User: The target is a VapC family toxin of a type II toxin-antitoxin system, from the DPANN group.

Target sequence: MNQEKPGTEQIIYYDTYALYAIALGQENYLSFIKGFHIKTSLMNLYELYYSLLRDGKEQLAERFLLRILPNCIEITPNIVKNAAKFRLQYSKLKLSYIDCLGYNIAKSHNIKFLTGDPGFRDLPEVIFVR

Starting minibinder sequence: MSERDLKTYIDTLADILVAGSAEERYEIIERALEEAEADDDASDEFRERLRRVLELLEDEFRRQ

This is the structural model for those sequences.
Amino acid sequence: MNQEKPGTEQIIYYDTYALYAIALGQENYLSFIKGFHIKTSLMNLYELYYSLLRDGKEQLAERFLLRILPNCIEITPNIVKNAAKFRLQYSKLKLSYIDCLGYNIAKSHNIKFLTGDPGFRDLPEVIFVR
Amino acid sequence: MSERDLKTYIDTLADILVAGSAEERYEIIERALEEAEADDDASDEFRERLRRVLELLEDEFRRQ
């Protein structure tokens, strides 16, 4: 009846910067391939795909998209509204549209936001790695 | 590293990233390293990168 959990892994929202760093094997993000259950969104995967295309790595972009797609959280109308208000409120930080969506998805699900964007460094529930 | 080695390394990382358990992550890297060690065309740099990942995952798996 009750399924034994092999260990409780914290759910973390991975932004485009984090996913890109992992895709390229960057050492400072390598430890984030373990110990956490990844969530993200289709908008972060859109930005990731573009970034990898720009680097000439379309096959890698395709593989990452397909493997991570099941771990996407839906962007709801409430998240859209909250992300827009958040971005306006913090306009001096010059945060990207996609990161504001991701942060507010994470907030709505009570999970931490993993990012390398220093604009988020001092915001609550952020894991900043660069 | 050759383009082939890099593709394999990144594919391995993607599979590990979305795996559902420490055991699954360890099995993925263990198999990838076994295949790389058997491949005469694989570079030493590629094998070393896989060993670094194995070290990271070995601690996770053993402490489960």
């Amino acid at each position: 009846m009750n399924q034994e959990k092999p260990g409780t892994e914290q759910i973390i929202y991975y932004d485009t910067y984090a996913l890109y760093a992992i895709a390229l094997g960057q050492e400072n993000y390598l430890s984030f391939i373990k110990g956490f259950h990844i969530k993200t969104s289709l908008m972060n995967l859109y930005e990731l795909y573009y970034s990898l295309l720009r680097d000439g790595k379309e096959q890698l972009a395709e593989r990452f998209l397909l493997r991570i797609l099941p771990n996407c959280i839906e962007i709801t109308p409430n998240i859209v509204k909250n992300a827009a208000k958040f971005r306006l409120q913090y306009s001096k930080l010059k945060l990207s549209y996609i990161d504001c969506l991701g942060y507010n998805i994470a907030k709505s699900h009570n999970i931490k936001f993993l990012t390398g964007d220093p604009g988020f460094r001092d915001l609550p529930e952020v894991i900043f790695v660069r | 590293m050759s383009e082939r080695d890099l593709k394999t390394y990144i594919d391995t990382l993607a599979d590990i990233l979305v795996a559902g358990s420490a055991e699954e992550r360890y099995e993925i890297i263990e198999r990838a390293l076994e295949e790389a060690e058997a491949d005469d065309d694989a570079s030493d740099e590629f094998r070393e990168r896989l060993r670094r990942v194995l070290e990271l995952l070995e601690d996770e798996f053993r402490r489960q």

All structures and binding outcomes here are computed predictions, with nothing measured.

In the binder's first helix, D11 rests against the target's R63 and forms a salt bridge with it. What does D11E do?

Model: Predicted affinity is about the same. The longer glutamate still lies against R63 but loses the salt bridge, which suggests that this pairing is dispensable. D11 stays.

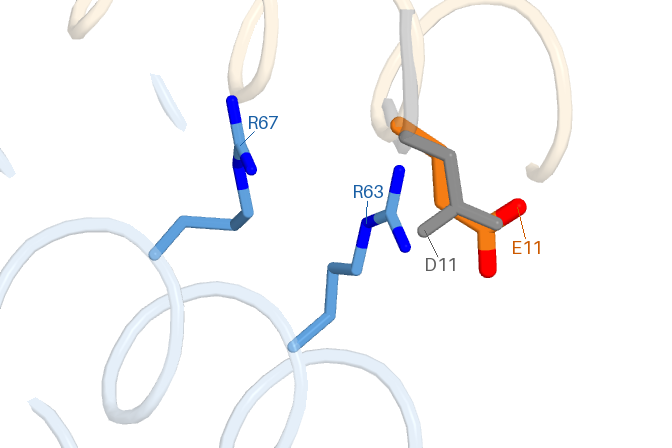
D11E with the target's R63 and R67; in close-ups, the old side chain is gray, the new one orange and target residues blue. In every panel, a dashed line is a polar contact in that particular model; the text follows the consensus of the predictions, so the two can differ.

User: A22, in the binder's second helix, only grazes the target's E9. What about A22P?

Model: The model finds no real change in binding. Proline makes the same glancing contact, and the starting sequence remains the working design.

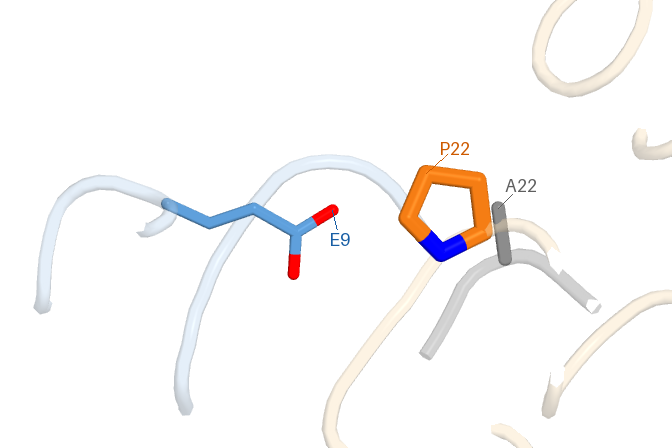
A22P beside the target's E9.

User: A14, in the first helix, sits against the target's F64. How does A14L fare?

Model: Predicted affinity increases greatly. Leucine reaches the target's R63, R67 and I68 as well as F64, although the binder's L56 loses touch with the target's K34. The likely explanation is that alanine leaves room that leucine fills, covering hydrophobic side chains and the nonpolar stems of the arginines. This mutant becomes the working design.

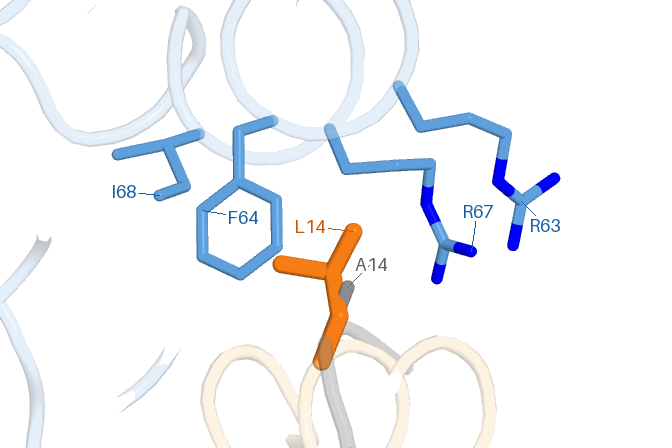
A14L with the target's R63, F64, R67 and I68.

User: E60, in the third helix, lies against the target's K34 and hydrogen-bonds to the backbone of G35, close to the like-charged E9. What happens with E60Y?

Model: The mutant is predicted to bind more weakly. Tyrosine packs against K34 and G35 and removes the like-charge pairing, but the hydrogen bond goes, and the binder's R25 shifts from the target's K34 to the backbone of I33. The ring may be a poor substitute for a polar contact with this loop. E60 is kept.

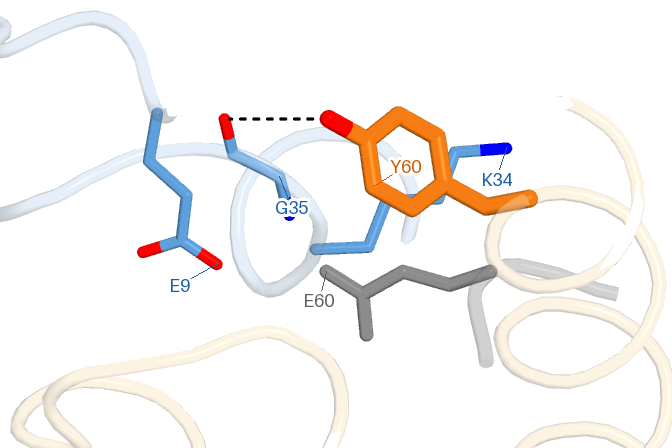
E60Y with the target's E9, K34 and G35.

User: Next are D11W and I16L together, both in the first helix. D11 pairs with the target's R63, and I16 leans on its I33.

Model: The predicted effect is neutral. Tryptophan lies along the target's Q59 and R63, while leucine hardly reaches I33. The binder's K7 and Y9 gain hydrogen bonds, but its L13 and R25 lose packing. Gains and losses may cancel, and neither replacement is adopted.

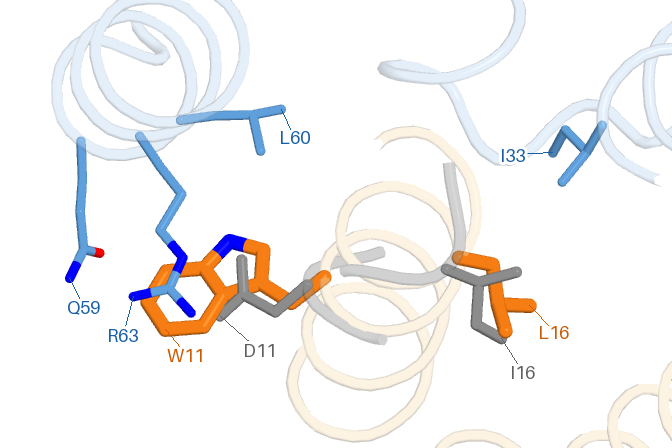
D11W and I16L with the target's I33, Q59, L60 and R63.

User: I10, in the first helix, nestles against the target's A23, L60 and F64. What does I10Y do?

Model: It is far less likely to bind, by the model. Tyrosine keeps L60 and meets the target's L24, but loses A23 and F64. The ring is probably too bulky for the space between these target helices, so the working design keeps I10.

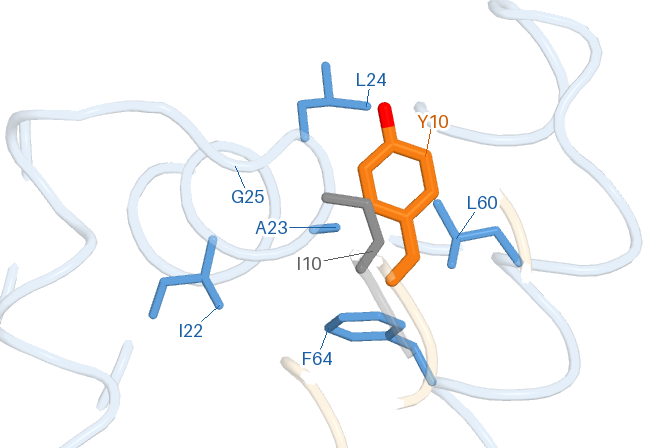
I10Y with the target's I22, A23, L24, G25, L60 and F64.

User: In the working design, K7 in the first helix just brushes the target's Q59, and E60 bonds to the backbone of its G35. What about K7I with E60Q?

Model: Predicted affinity decreases. Isoleucine finds no lasting contact, and glutamine only skims the target's K34 and G35, without the hydrogen bond. The looser hold on that loop could contribute, but the two replacements cannot be judged separately. Both are set aside.

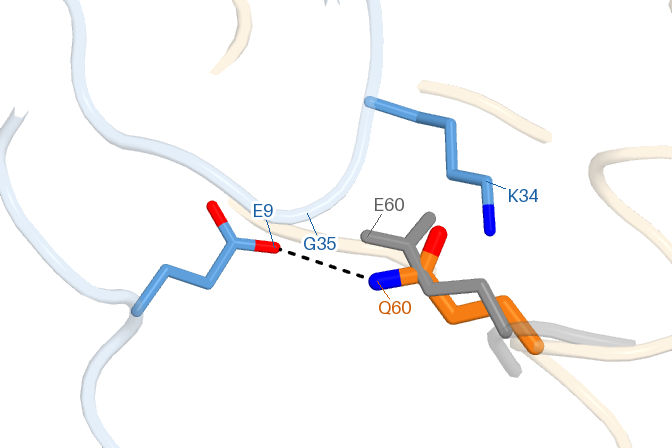
E60Q with the target's E9, K34 and G35.

User: L17, in the first helix, packs against the target's Y14, I22 and I38. How does L17Y compare?

Model: Predicted affinity is much lower. Tyrosine keeps I22 but trades the target's strand residues Y14 and I38 for F32, I33 and a hydrogen bond to the backbone of Y29. The binder's I10, L14 and V18 each lose a contact too. A ring that cannot sit where leucine does seems to disturb the whole helix. L17 stays.

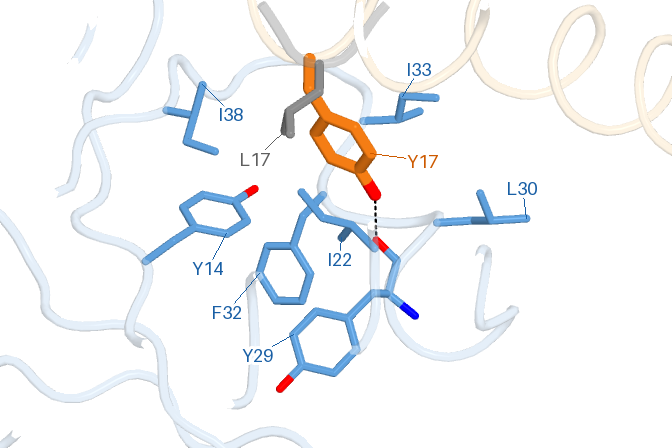
L17Y with the target's Y14, I22, Y29, L30, F32, I33 and I38.

User: L13, in the first helix, touches the target's L30, and E60 holds the loop at K34 and G35. What comes of L13R plus E60A?

Model: Predicted affinity is essentially unchanged. Arginine still packs against L30 and adds a hydrogen bond to the backbone of the target's Q26, while alanine keeps only K34. The binder's Y9 also bonds to the target's E27. These gains may offset the losses, and they show that the bond from E60 is not indispensable. The working design is unchanged.

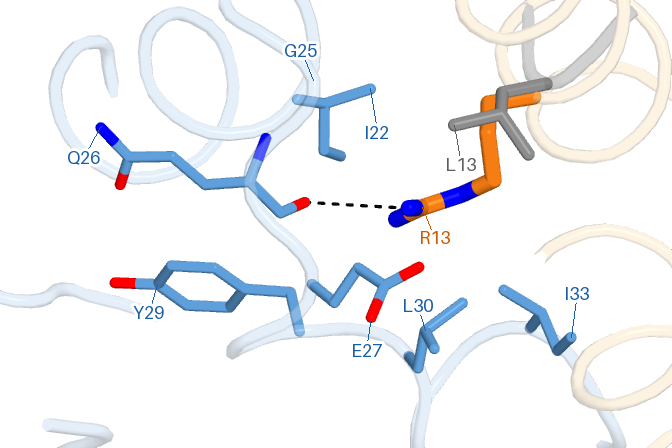
L13R with the target's I22, G25, Q26, E27, Y29, L30 and I33.

User: L57 and E60 in the third helix both rest on the target's K34, with E60 also bonding to G35. What if they become L57E and E60L?

Model: The predicted effect is negative. The new glutamate forms a salt bridge with K34 and the leucine packs against it, but the bond to G35 is gone. Exchanging the acidic and hydrophobic positions apparently suits this loop less well, even with the added charge pair. Neither replacement carries forward.

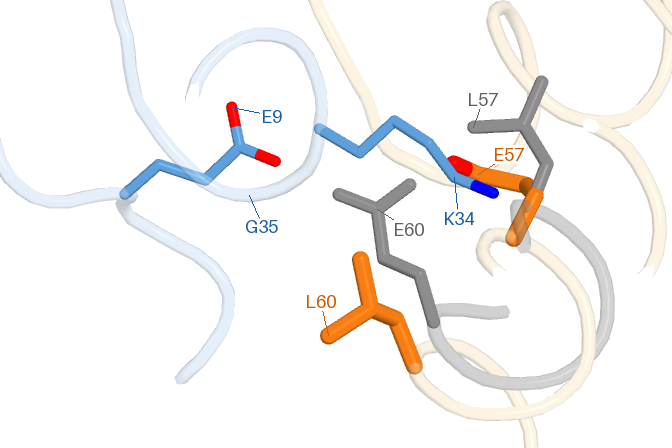
L57E and E60L with the target's E9, K34 and G35.

User: R25, in the second helix, makes a salt bridge with the target's E9 and lies against K34. What does R25N do?

Model: Weaker binding is predicted. The short, neutral asparagine loses the salt bridge and scarcely reaches the target's I33 and G35. The binder's E60 also loses its bond to G35, so arginine's length and charge probably help position this edge of the interface. R25 is retained.

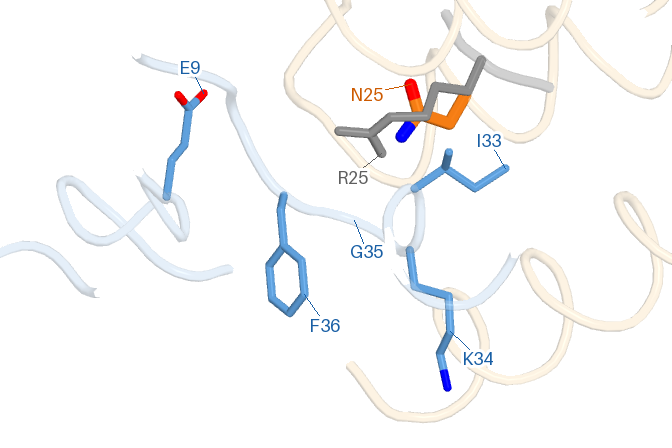
R25N with the target's E9, I33, K34, G35 and F36.

User: L56, in the third helix, sits on the target's L30. And L56M?

Model: It is about as likely to bind, by the model. Methionine keeps L30 and extends to the target's I33 and K34. Another long hydrophobic side chain seems to serve equally well, with no benefit from the added reach. L56 stays.

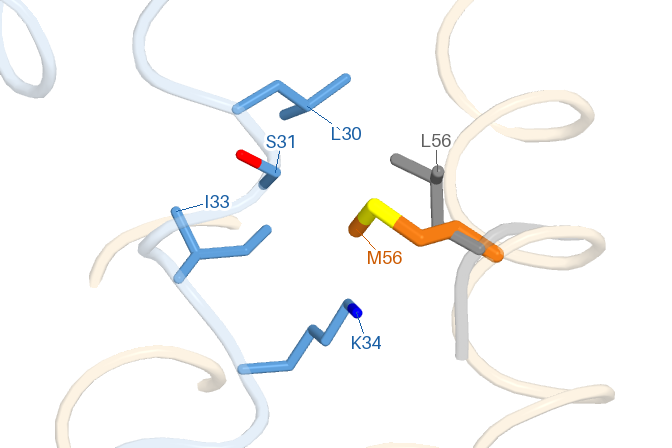
L56M with the target's L30, S31, I33 and K34.

User: D15, in the first helix, forms salt bridges with the target's R63 and R67. What about D15N?

Model: Predicted affinity holds steady. Asparagine gives up the salt bridges but hydrogen-bonds to R67, so a neutral polar group appears to be enough here. The working design keeps D15.

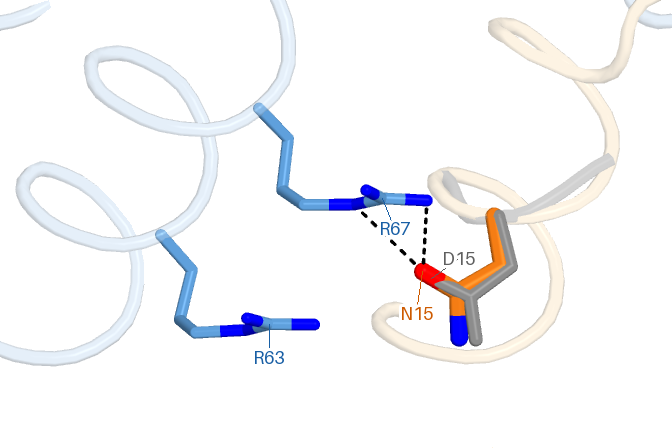
D15N with the target's R63 and R67.

User: R52, in the third helix, has a salt bridge to the target's E27. How does R52E fare?

Model: The model shows little difference in binding, even though glutamate puts a like charge near E27. Water may screen these charges, but the contacts alone do not explain the tolerance. R52 remains.

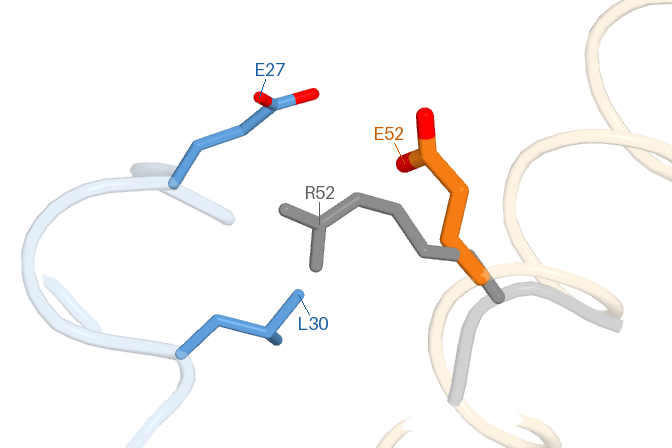
R52E with the target's E27 and L30.

User: L13 packs against the target's L30, and E60 against K34 while bonding to G35. What happens with L13Q and E60K together?

Model: Predicted affinity decreases sharply. Glutamine touches the target's L30 and I33, and lysine lies against K34 without bonding to G35. The binder's I10 also slips from the target's L60 toward L24 and G25. A positive charge beside K34 and a polar group on a hydrophobic patch could each be costly, but their shares are unknown. The pair is dropped.

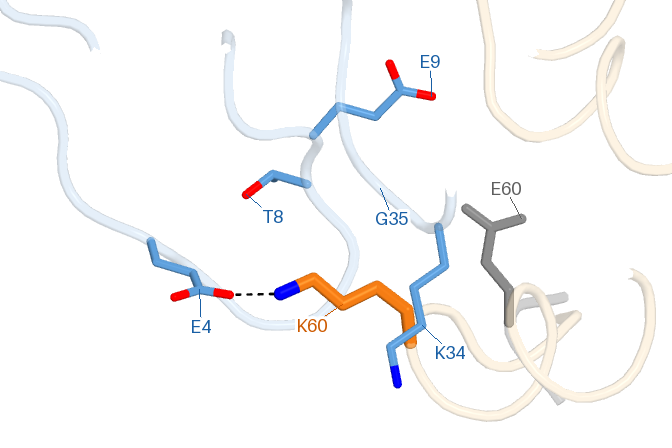
E60K with the target's E4, T8, E9, K34 and G35.

User: Back at L56, which rests on the target's L30, what does L56A do?

Model: The mutant is less likely to bind, by the model. Alanine only grazes the target's K34, and both it and the binder's L13 lose L30. Since methionine is tolerated, this position probably needs enough hydrophobic bulk to cover L30. Leucine is kept.

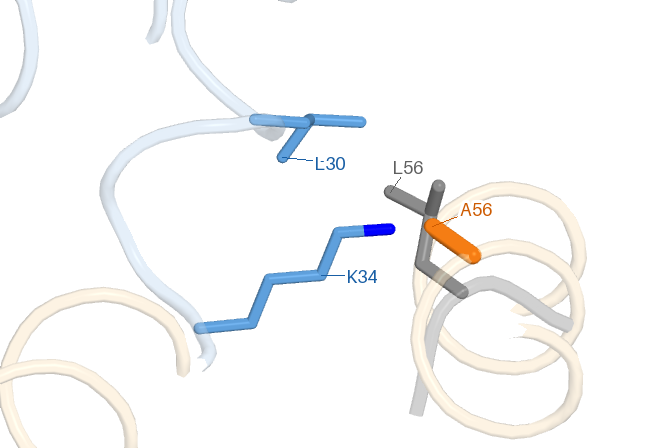
L56A with the target's L30 and K34.

User: K7 makes only a faint contact with the target's Q59. What about K7Y?

Model: It is predicted to bind more tightly. Tyrosine packs against the target's Q59, L60 and R63, and the binder's L56 regains K34. The broad ring likely covers a stretch of helix that lysine hardly reaches and that isoleucine missed in the earlier pair. K7Y joins A14L in the working design.

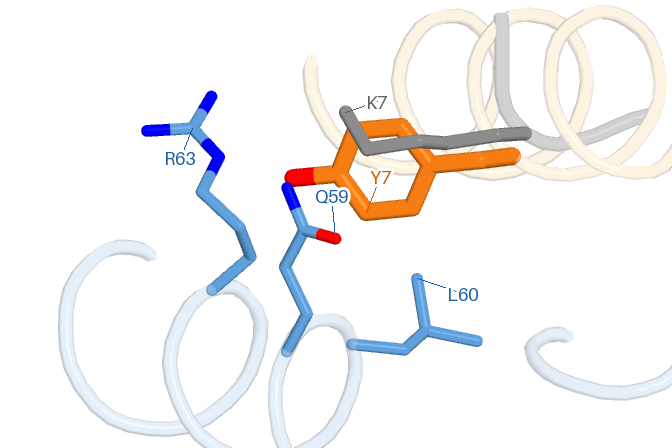
K7Y with the target's Q59, L60 and R63.

User: L6, in the first helix, has no stable target contact, while I10 packs against the target's A23, L60 and F64. What do L6E and I10G do together?

Model: Predicted affinity is higher. Glutamate forms a salt bridge with the target's K57, glycine barely meets the old partners of I10, and the binder's Y9 settles against the target's G25. The charge pair may help, and removing a side chain may let the helix sit closer, but neither replacement is tested alone. Both enter the working design.

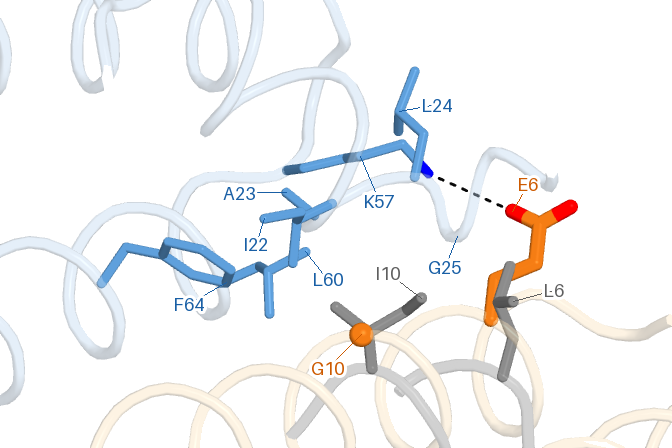
L6E and I10G with the target's I22, A23, L24, G25, K57, L60 and F64.

User: Which design comes out best overall?

Model: The one carrying L6E, K7Y, I10G and A14L. Its predicted affinity is far higher than that of the starting design, and its interface is modelled with confidence.

Final sequence: MSERDEYTYGDTLLDILVAGSAEERYEIIERALEEAEADDDASDEFRERLRRVLELLEDEFRRQ

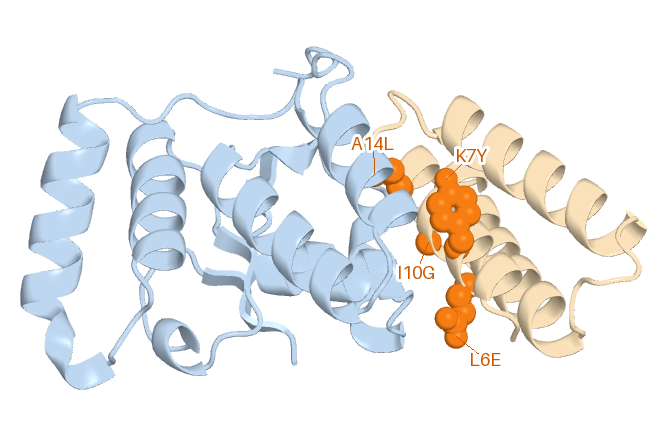
The final complex, with the target pale blue, the binder pale orange and side chains that differ from the start as orange spheres.

User: What does this target want from a binder?

Model: The predictions favor a first helix with well-fitted hydrophobic side chains: leucine at binder position 14 against the target's F64 and I68, leucine at 17 against Y14, I22 and I38, and tyrosine at 7 across Q59, L60 and R63. Glutamate at 6, facing the target's K57, is favored together with glycine at 10.

On the other helices, they favor leucine or methionine at 56 over the target's L30, and arginine at 25 paired with E9. Glutamate at 60, bonding to the backbone of the target's G35, is the safest choice, though alanine is tolerated alongside L13R. The salt bridges from binder positions 11, 15 and 52 each appear dispensable.

The predictions argue against tyrosine at 10, 17 or 60, alanine at 56, asparagine at 25, and the pairing of glutamine at 13 with lysine at 60.